The target is the Peptidase A2 domain-containing protein from Bacteroidota, possibly one domain of it.

Target sequence: MKHVVSLRLIELEENNYHLVLASQFPGGREYTWVIDTGASRSVFDLTLTECYTSLPEGEEMNVQSAGIGAPALEASLGILSPFSAGPLTFPPMKIALLDLTHINDLYFHAVGEKICGLIGSDFLMEHRAIIDFGKLEMVLMRPHKTRKPRS

Starting binder, which serves as the initial working design: MKKPFKITKMEYDKDSGEAELEFEEDGKKYRTRITAKNVDKIKLKELVKAIKNIFKKSKNKTELLLQLHILRKFFAGFLKVELEKLN

Modelled complex:
Amino acid sequence: MKHVVSLRLIELEENNYHLVLASQFPGGREYTWVIDTGASRSVFDLTLTECYTSLPEGEEMNVQSAGIGAPALEASLGILSPFSAGPLTFPPMKIALLDLTHINDLYFHAVGEKICGLIGSDFLMEHRAIIDFGKLEMVLMRPHKTRKPRS
Amino acid sequence: MKKPFKITKMEYDKDSGEAELEFEEDGKKYRTRITAKNVDKIKLKELVKAIKNIFKKSKNKTELLLQLHILRKFFAGFLKVELEKLN
Repeated sequence: MKHVVSLRLIELEENNYHLVLASQFPGGREYTWVIDTGASRSVFDLTLTECYTSLPEGEEMNVQSAGIGAPALEASLGILSPFSAGPLTFPPMKIALLDLTHINDLYFHAVGEKICGLIGSDFLMEHRAIIDFGKLEMVLMRPHKTRKPRS
Repeated sequence: MKKPFKITKMEYDKDSGEAELEFEEDGKKYRTRITAKNVDKIKLKELVKAIKNIFKKSKNKTELLLQLHILRKFFAGFLKVELEKLN
């Protein structure tokens, strides 16, 4: 089933635009993601500790991001809380955690906003995203049962 | 064993906003140069502070490259970010 979510543009300076997605987390927390087709992996701000549960790095040896033949992922991983964007609610997901404090200091100085993370190609491919720059919309596919109950 | 990651050079010039980092992983050497392009919208002192902390906080090549990607992508109008493989 296809769902449409609205996007917004942030203009950092002439000809420097970011597509962003508004999201809502439990507890009334509203955060903004940057959509980045050039990122192979989605990232969430490590400092927003109420929105994820950390995964043990050494004990689990969990290499969700370590691809085939690569060393174990040495960046922090977490399970992101469910969150909403437009009409969609996303289930908990594994995500890379990165401290964005200093990036956000620069971002806030430049445009008066902060971001919670990047939505990368892993998320975009999983949801078969279609990004419409003309309408500032993103179409997402949610896994859906193709058979309807017959009455 | 895990591939060793080592920062072999870290220099910054707070007057120009130019930073240079050299690092090594698995016998391969890299150089990153970050140069301020438009300082009237970004306070140069804060830029140098942010770059310095990114270098100091990165635990491995993966994290450093991700931080550099974000800098390059987000701040292309303010920064020039170069990455060069030395060997």

Every structure and every binding outcome below is computed by a structure prediction model; none is measured.

The L66F/L71A variant — drop; it is predicted to bind the target far worse, and the working design stays as it is. Both residues lie on the binder's helix 2, where Leu66 rests against target Val43 and Leu98, and Leu71 against target Ile103. With both edits in, the model no longer settles on a dependable way to dock the binder, so there are no new contacts to read. Alanine offers much less greasy surface than leucine, which may contribute, but the two edits can't be separated here.

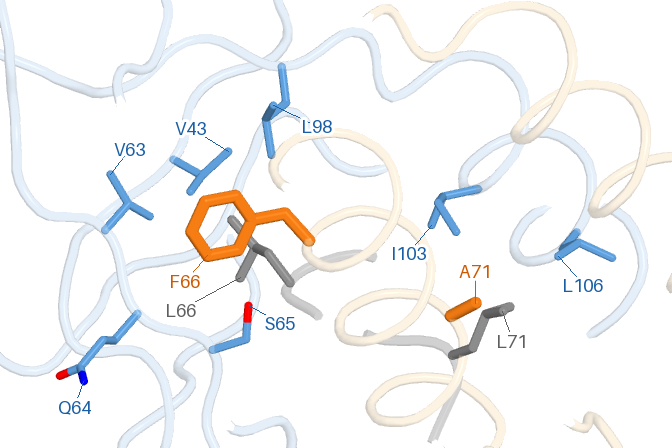
Close-up of L66F and L71A, with the old side chains gray, the new ones orange and target residues including Val43, Leu98 and Ile103 blue. Throughout, dashed lines are the polar contacts of just the one model drawn; the text counts only contacts that most of the models share.

In the event of K43I/K59L, affinity for the target will probably decrease, so neither edit is kept. Lys43 sits in the loop before helix 1 and grazes target His109; Lys59, in the loop between the helices, grazes target Ser76. Ile43 brushes Leu106 as well as His109, while Leu59 loses its touch on the target. Binder Glu46 picks up a contact with His109. Leucine has no polar group to offer a serine, which may be part of the cost.

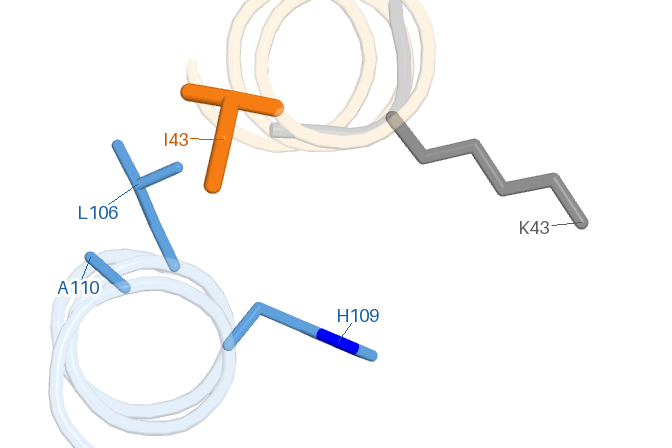
Close-up of K43I, with target residues Leu106, His109 and Ala110.

The binder is changed by K59Y/G77I. What follows for binding is a predicted impairment, and the working design stands. Tyr59 leaves target Ser76 and grazes target Glu57 instead. Gly77, in the loop after helix 2, lightly touches target Asn16; Ile77 has no lasting contact. Two hydrogen bonds appear elsewhere, from binder Asn60 to the backbone of target Glu74 and from the backbone of binder Lys73 to target His18. They don't rescue the prediction. Isoleucine is far bulkier than glycine, so it may disturb the loop.

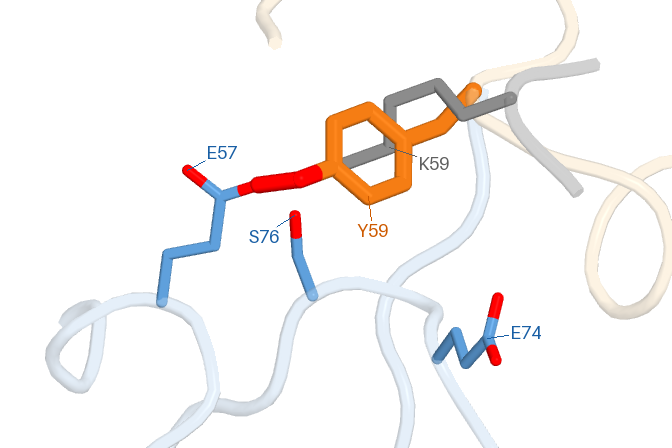
Close-up of K59Y, with target residues Glu57, Glu74 and Ser76.

The K73R/A76V variant — drop; it is predicted to bind the target worse, and it is set aside. Lys73, on helix 2, contacts target Asp36 and forms a salt bridge with it. Arg73, also positively charged, keeps both, and its backbone hydrogen-bonds to target His18. Residue 76, in the following loop, grazes target Asn16 before and after. New salt bridges even form between binder Lys2 and target Glu74, and between binder Lys43 and target Glu13. The contacts don't explain the decline.

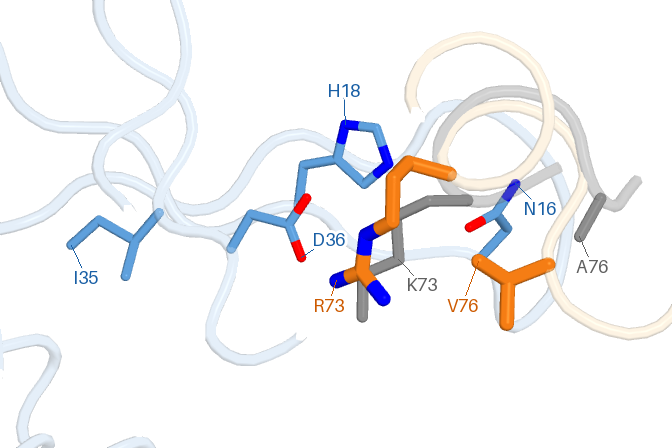
Close-up of K73R and A76V, with target residues Asn16, His18, Ile35 and Asp36.

In the event of K2R/L66Y, affinity for the target will probably stay put, so the working design is not replaced. Residue 2, near the start of the binder, has no steady target contact as lysine or as arginine. Tyr66 gives up target Val43 and Leu98 and rests against target Arg41, a shift that may reflect tyrosine's greater size and polarity. Binder Glu46 gains a contact with target His109, while binder Lys57 loses its salt bridge with target Asp99.

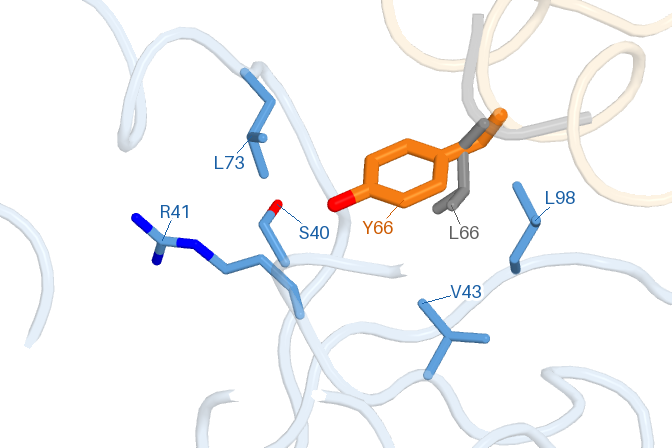
Close-up of L66Y, with target residues including Arg41, Val43 and Leu98.

The binder is changed by E63R/L66F. What follows for binding is a large predicted impairment, and both edits are dropped. Glu63, on helix 2, lies against target Leu98; Arg63 hydrogen-bonds to target Ser76 instead. Phe66 still touches target Val43 and Leu98, just as leucine does, and the backbone of binder Lys73 gains a hydrogen bond to target His18. The first edit reverses a charge, but the contacts don't show why the cost is so large.

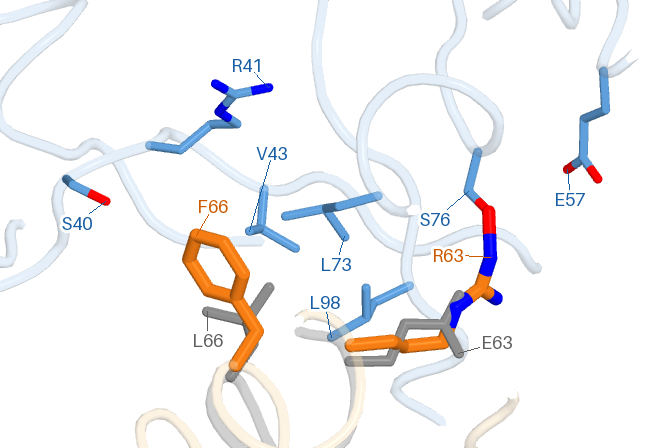
Close-up of L66F and E63R, with target residues including Val43, Ser76 and Leu98.

The K43R/L66F variant — drop; it is predicted to bind the target worse, and the working design remains. Arg43 now rests against target Glu13 and forms a salt bridge with it, a sensible pairing of opposite charges. Phe66 again keeps Val43 and Leu98. Meanwhile binder Phe74, on helix 2, loses target His18, Ile103 and Ile115 and turns up against Leu12 and Leu106. That disturbance may outweigh the new salt bridge.

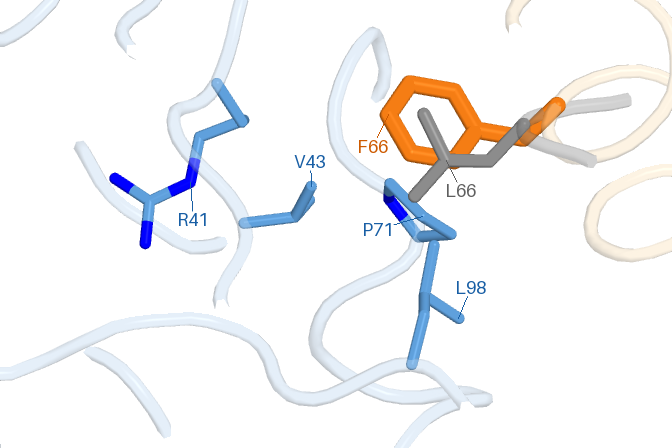
Close-up of L66F, with target residues Arg41, Val43, Pro71 and Leu98.

In the event of I54F/F75L, affinity for the target will probably decrease by a large margin, and the working design is retained. Ile54, on helix 1, grazes target Ile103; Phe54 makes a fuller contact there. Phe75, in the loop just after helix 2, sits against target Leu106, whereas Leu75 has no lasting contact. Binder Glu63 also loses target Leu98, while the backbone of Lys73 gains a hydrogen bond to target His18. Leucine is smaller than phenylalanine and lacks its aromatic ring, which may explain the lost contact at position 75.

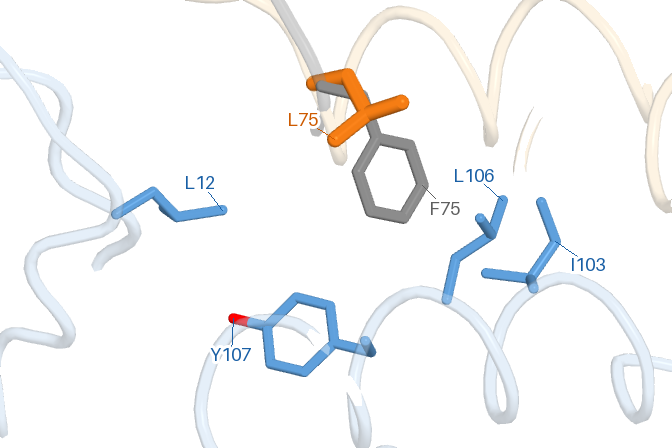
Close-up of F75L, with target residues Leu12, Ile103, Leu106 and Tyr107.

The binder is changed by H69I/F75E. What follows for binding is a large predicted impairment, and neither edit goes forward. His69, on helix 2, hydrogen-bonds to target Asp36, and Phe75 covers target Leu106. With the edits, the model gives no trustworthy placement of the binder. Isoleucine's side chain can't hydrogen-bond and glutamate brings charge to a greasy contact, so either change could plausibly hurt.

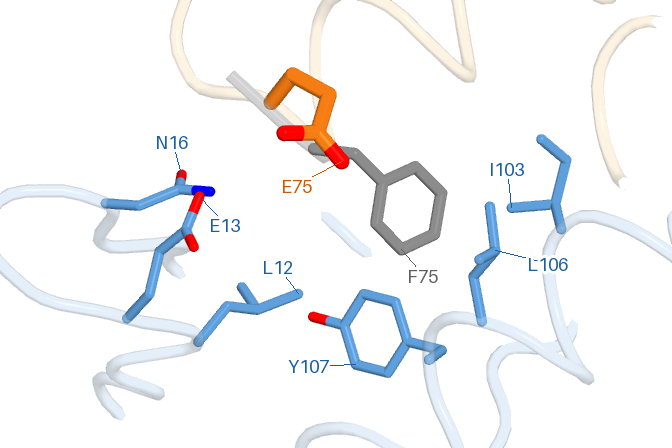
Close-up of F75E, with target residues including Leu12, Glu13, Leu106 and Tyr107.

The N53H/Q67R variant — drop; it is predicted to bind the target worse, and the working design is unchanged. Residue 53, on helix 1, stays against target His102 as asparagine or histidine. Gln67, on helix 2, touches target Leu98 and its side chain hydrogen-bonds to the backbone of target Asp99; Arg67 keeps only the leucine contact. Binder Lys57 also loses its salt bridge with Asp99, while the backbone of Lys73 gains a hydrogen bond to target His18. Losing two polar links to Asp99 probably matters.

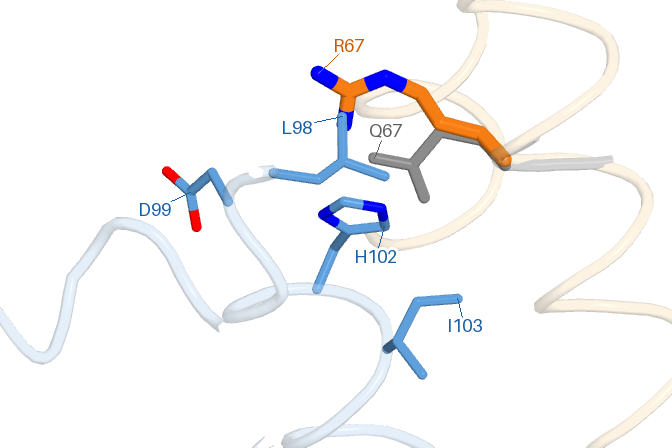
Close-up of Q67R, with target residues Leu98, Asp99, His102 and Ile103.

In the event of A50V/F74L, affinity for the target will probably increase, and this variant becomes the working design. Ala50, on helix 1, touches target His102 and Leu106; Val50 keeps both and adds Ile103. Leu74 holds target His18, Val34, Tyr107 and Ile115 but gives up Ile103 and Leu118. The backbones of binder Lys73 and Ala76 gain hydrogen bonds to target His18 and Asn16, while Gln67 loses its bond to Asp99 and Lys73 its salt bridge with Asp36. Valine's larger greasy surface may help, though the pair shares the credit.

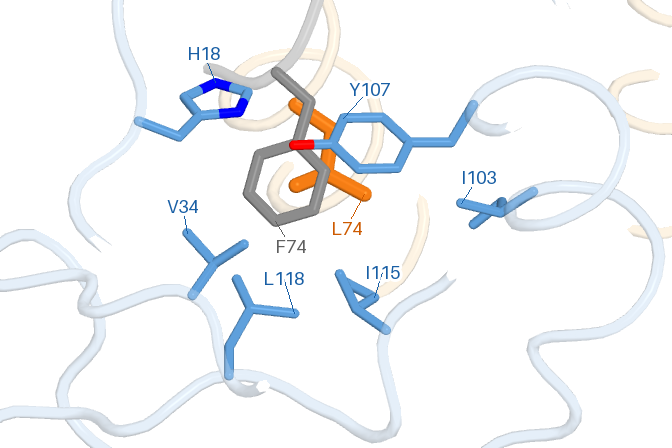
Close-up of F74L, with target residues including His18, Ile103, Tyr107 and Leu118.

The binder is changed by L65Y/F78R. What follows for binding is a predicted impairment, so the new working design stands. Residue 65, on helix 2, has no steady target contact either way. Phe78, in the loop after that helix, rests against target Leu12 and Glu13; Arg78 does too, and adds a salt bridge with Glu13. Elsewhere, binder Ile54 and Leu71 gain target Ile103 and Gln67 regains its bond to the Asp99 backbone, but Lys43 loses His109, Val50 loses Ile103 and Leu66 loses Leu98. The charge pairing at Glu13 looks favorable, so the contacts leave the decline unsettled.

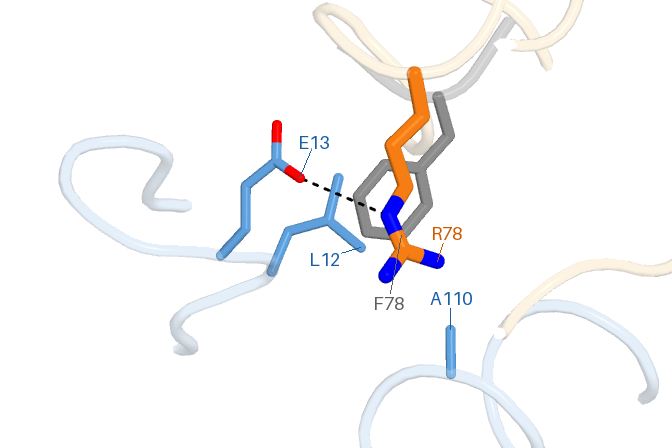
Close-up of F78R, with target residues Leu12, Glu13 and Ala110.

The I70W/L74A variant — drop; it is predicted to bind the target far worse, and it is not kept. Ile70, on helix 2, rests against target Val43, Ile103 and Leu118; Leu74, one turn along, covers His18, Val34, Tyr107 and Ile115. After the edits no docking is predicted with confidence. Tryptophan is much larger than isoleucine and alanine much smaller than leucine, so a poor fit at either position is plausible.

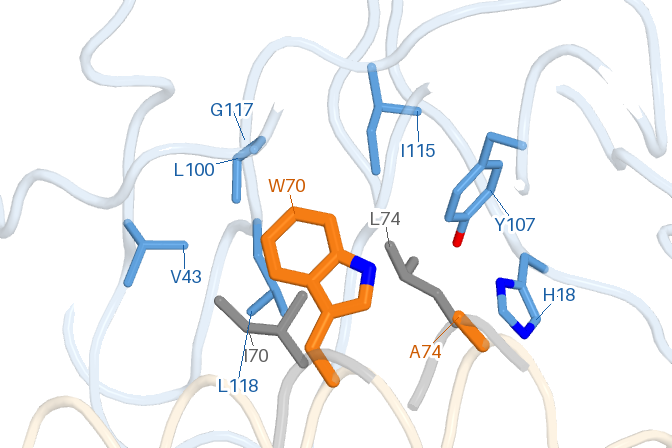
Close-up of I70W and L74A, with target residues including His18, Val43, Tyr107 and Leu118.

In the event of I70L/L74F, affinity for the target will probably decrease, and the working design keeps Ile70 and Leu74. Leu70 holds target Ile103 and Leu118 but loses Val43. Phe74 regains Ile103 and Leu118 on top of leucine's contacts. Binder Gln67 bonds to the Asp99 backbone again, Lys73 recovers its salt bridge with Asp36, and Leu71 touches Ile103. Against that, Lys43 loses His109, Val50 loses Ile103 and Leu66 loses Val43. Phenylalanine's extra bulk may come at the expense of these neighbors.

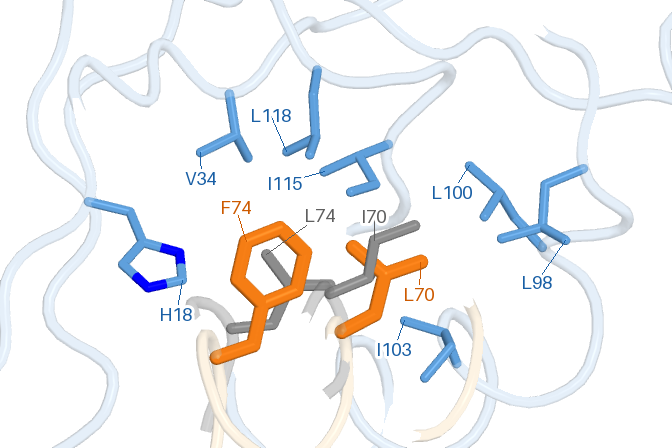
Close-up of L74F and I70L, with target residues including His18, Ile103, Ile115 and Leu118.

The binder is changed by K2N/E46V. What follows for binding is no net effect, as predicted, and the working design is not replaced. Residue 2 has no steady target contact before or after. Glu46, on helix 1, rests against target Leu106 but lies close to Asp105, which carries the same negative charge. Val46 removes that clash of charges yet only grazes Leu106, and binder Leu66 loses target Val43. Gain and loss may roughly cancel.

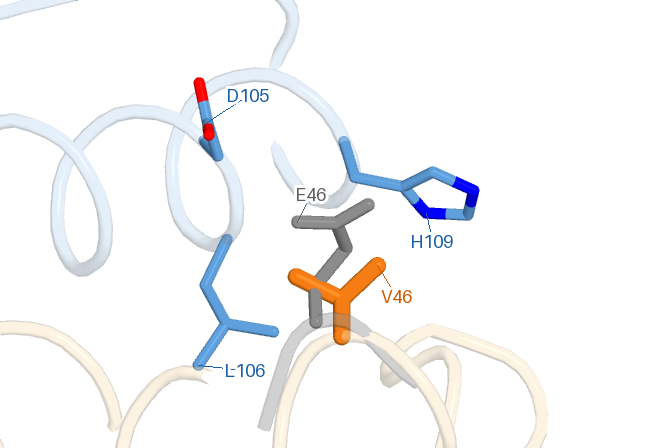
Close-up of E46V, with target residues Asp105, Leu106 and His109.

The N53H/L74H variant — drop; it is predicted to bind the target far worse, and the working design holds. His53 keeps its contact with target His102 and adds a hydrogen bond. His74 still touches target His18, Val34 and Tyr107, trades Ile115 for Leu118, and hydrogen-bonds to Asp36 and Tyr107; its backbone still bonds to His18. Gln67 regains the Asp99 backbone, but Lys43 loses His109, Val50 loses Ile103 and Leu66 loses Leu98. A polar ring may suit the largely greasy surroundings of position 74 poorly, despite its new bonds.

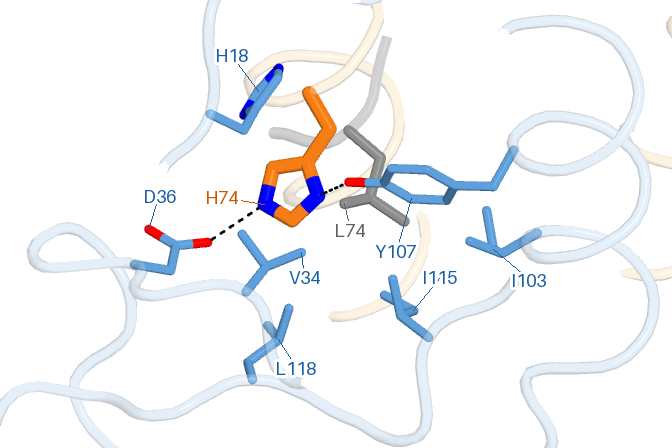
Close-up of L74H, with target residues including His18, Asp36, Tyr107 and Leu118.

In the event of H69Y/F78R, affinity for the target will probably increase, and both edits enter the working design. Tyr69 keeps the hydrogen bond to target Asp36 and also rests against Asp36, Ala39 and Leu118. Arg78 forms a salt bridge with target Glu13, hydrogen-bonds to the backbone of Leu12, and touches Leu12 and Ala110. Gln67 regains its bond to the Asp99 backbone and Lys73 its salt bridge with Asp36, while Ala76 loses its backbone bond to Asn16. Tyrosine offers both a polar group and a broad aromatic ring, which may suit this mixed surface, but the edits arrive together.

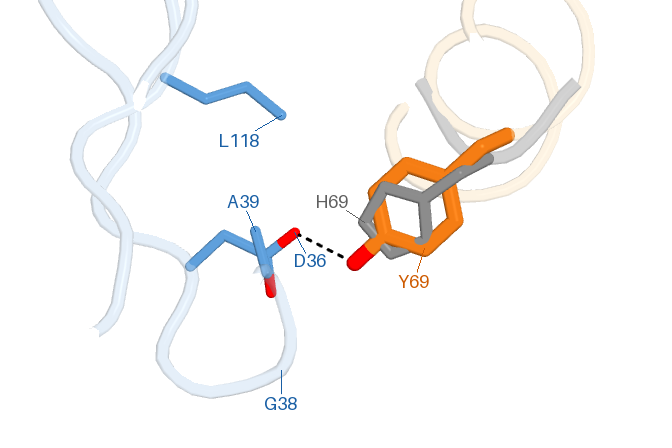
Close-up of H69Y, with target residues Asp36, Gly38, Ala39 and Leu118.

The binder is changed by L66V/Q67H. What follows for binding is a predicted impairment, and the working design stays put. Val66 keeps target Leu98 but loses Val43. His67 retains both the Leu98 contact and the hydrogen bond to the Asp99 backbone. Binder Asn53 gains a hydrogen bond to target His102, while Lys2 loses a salt bridge with Glu74 and Thr62 a contact with Ala75. Valine is shorter than leucine, which may account for the lost reach to Val43.

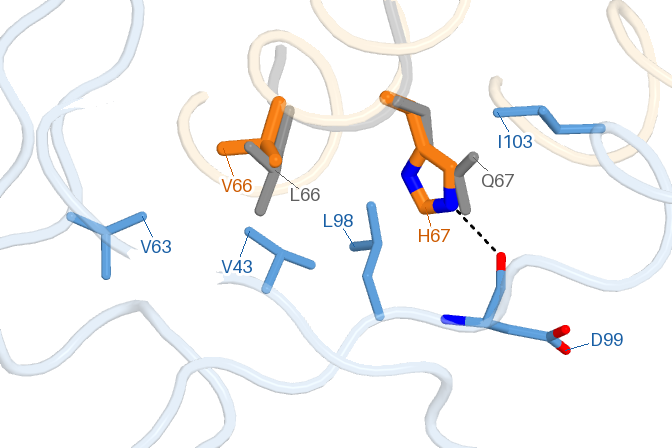
Close-up of Q67H and L66V, with target residues including Val43, Leu98 and Asp99.

The N53V/F75M variant — drop; it is predicted to bind the target far worse, and the working design is kept. Val53 still rests against target His102. Phe75 now covers both Leu106 and Tyr107 of the target, but Met75 only skims Leu12 and Leu106. Binder Ile54 and Leu74 gain Ile103, and Ile70 gains Leu100; Thr62 loses Ala75, Leu74 its backbone bond to His18, and Arg78 its contact with Leu12. The loss of an aromatic ring at position 75 is a likely contributor.

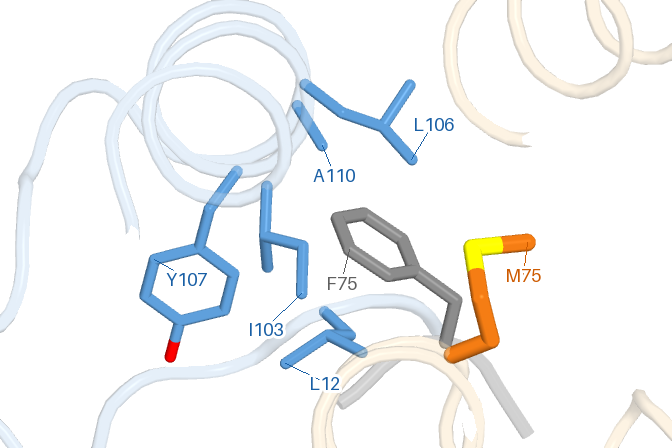
Close-up of F75M, with target residues including Leu12, Leu106 and Tyr107.

The best design is therefore the starting binder carrying A50V/H69Y/F74L/F78R, and it is predicted to bind far better than the start: MKKPFKITKMEYDKDSGEAELEFEEDGKKYRTRITAKNVDKIKLKELVKVIKNIFKKSKNKTELLLQLYILRKLFAGRLKVELEKLN

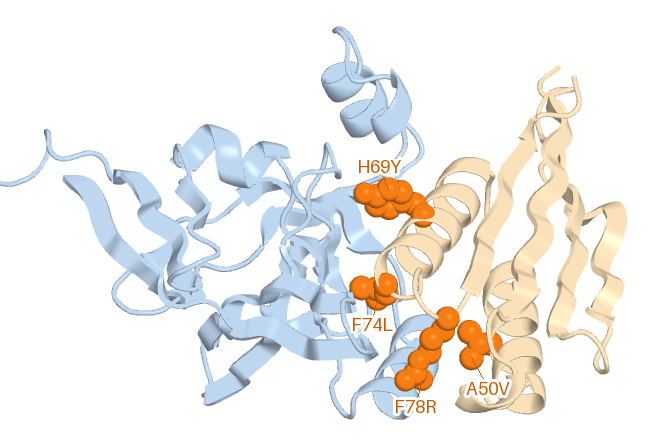
The whole complex, with the target pale blue, the binder pale orange and the changed side chains A50V, H69Y, F74L and F78R as orange spheres.

The predictions favor a binder that covers this target's greasy patch and pairs charges around its edge. Helix 2 carries much of the interface. Position 74 wants a mid-sized greasy side chain: leucine is in the best design, while alanine, histidine and a return to phenylalanine all come with declines. Position 70 appears to favor isoleucine over leucine or tryptophan. At position 66, leucine is the safest choice; phenylalanine and valine accompany declines, though tyrosine comes out even. Just past the helix, position 75 seems to want phenylalanine against target Leu106 and Tyr107, since leucine, methionine and glutamate each accompany a large decline. On helix 1, valine at position 50 suits the surface formed by His102 and Leu106.

Around that patch, polar chemistry should match its partner. Tyrosine at 69 and lysine at 73 serve target Asp36, glutamine at 67 reaches the Asp99 backbone, and arginine at 78 answers Glu13. Arginine at 78 appears in one decline and one improvement, so its value depends on its company or remains uncertain. All these edits were tried in pairs, so each lesson about a single position is tentative.

What to avoid is a charged or shortened side chain at 75, a polar or very small one at 74, and the assumption that more contacts mean tighter binding: several variants gain hydrogen bonds or salt bridges and are still predicted to bind worse.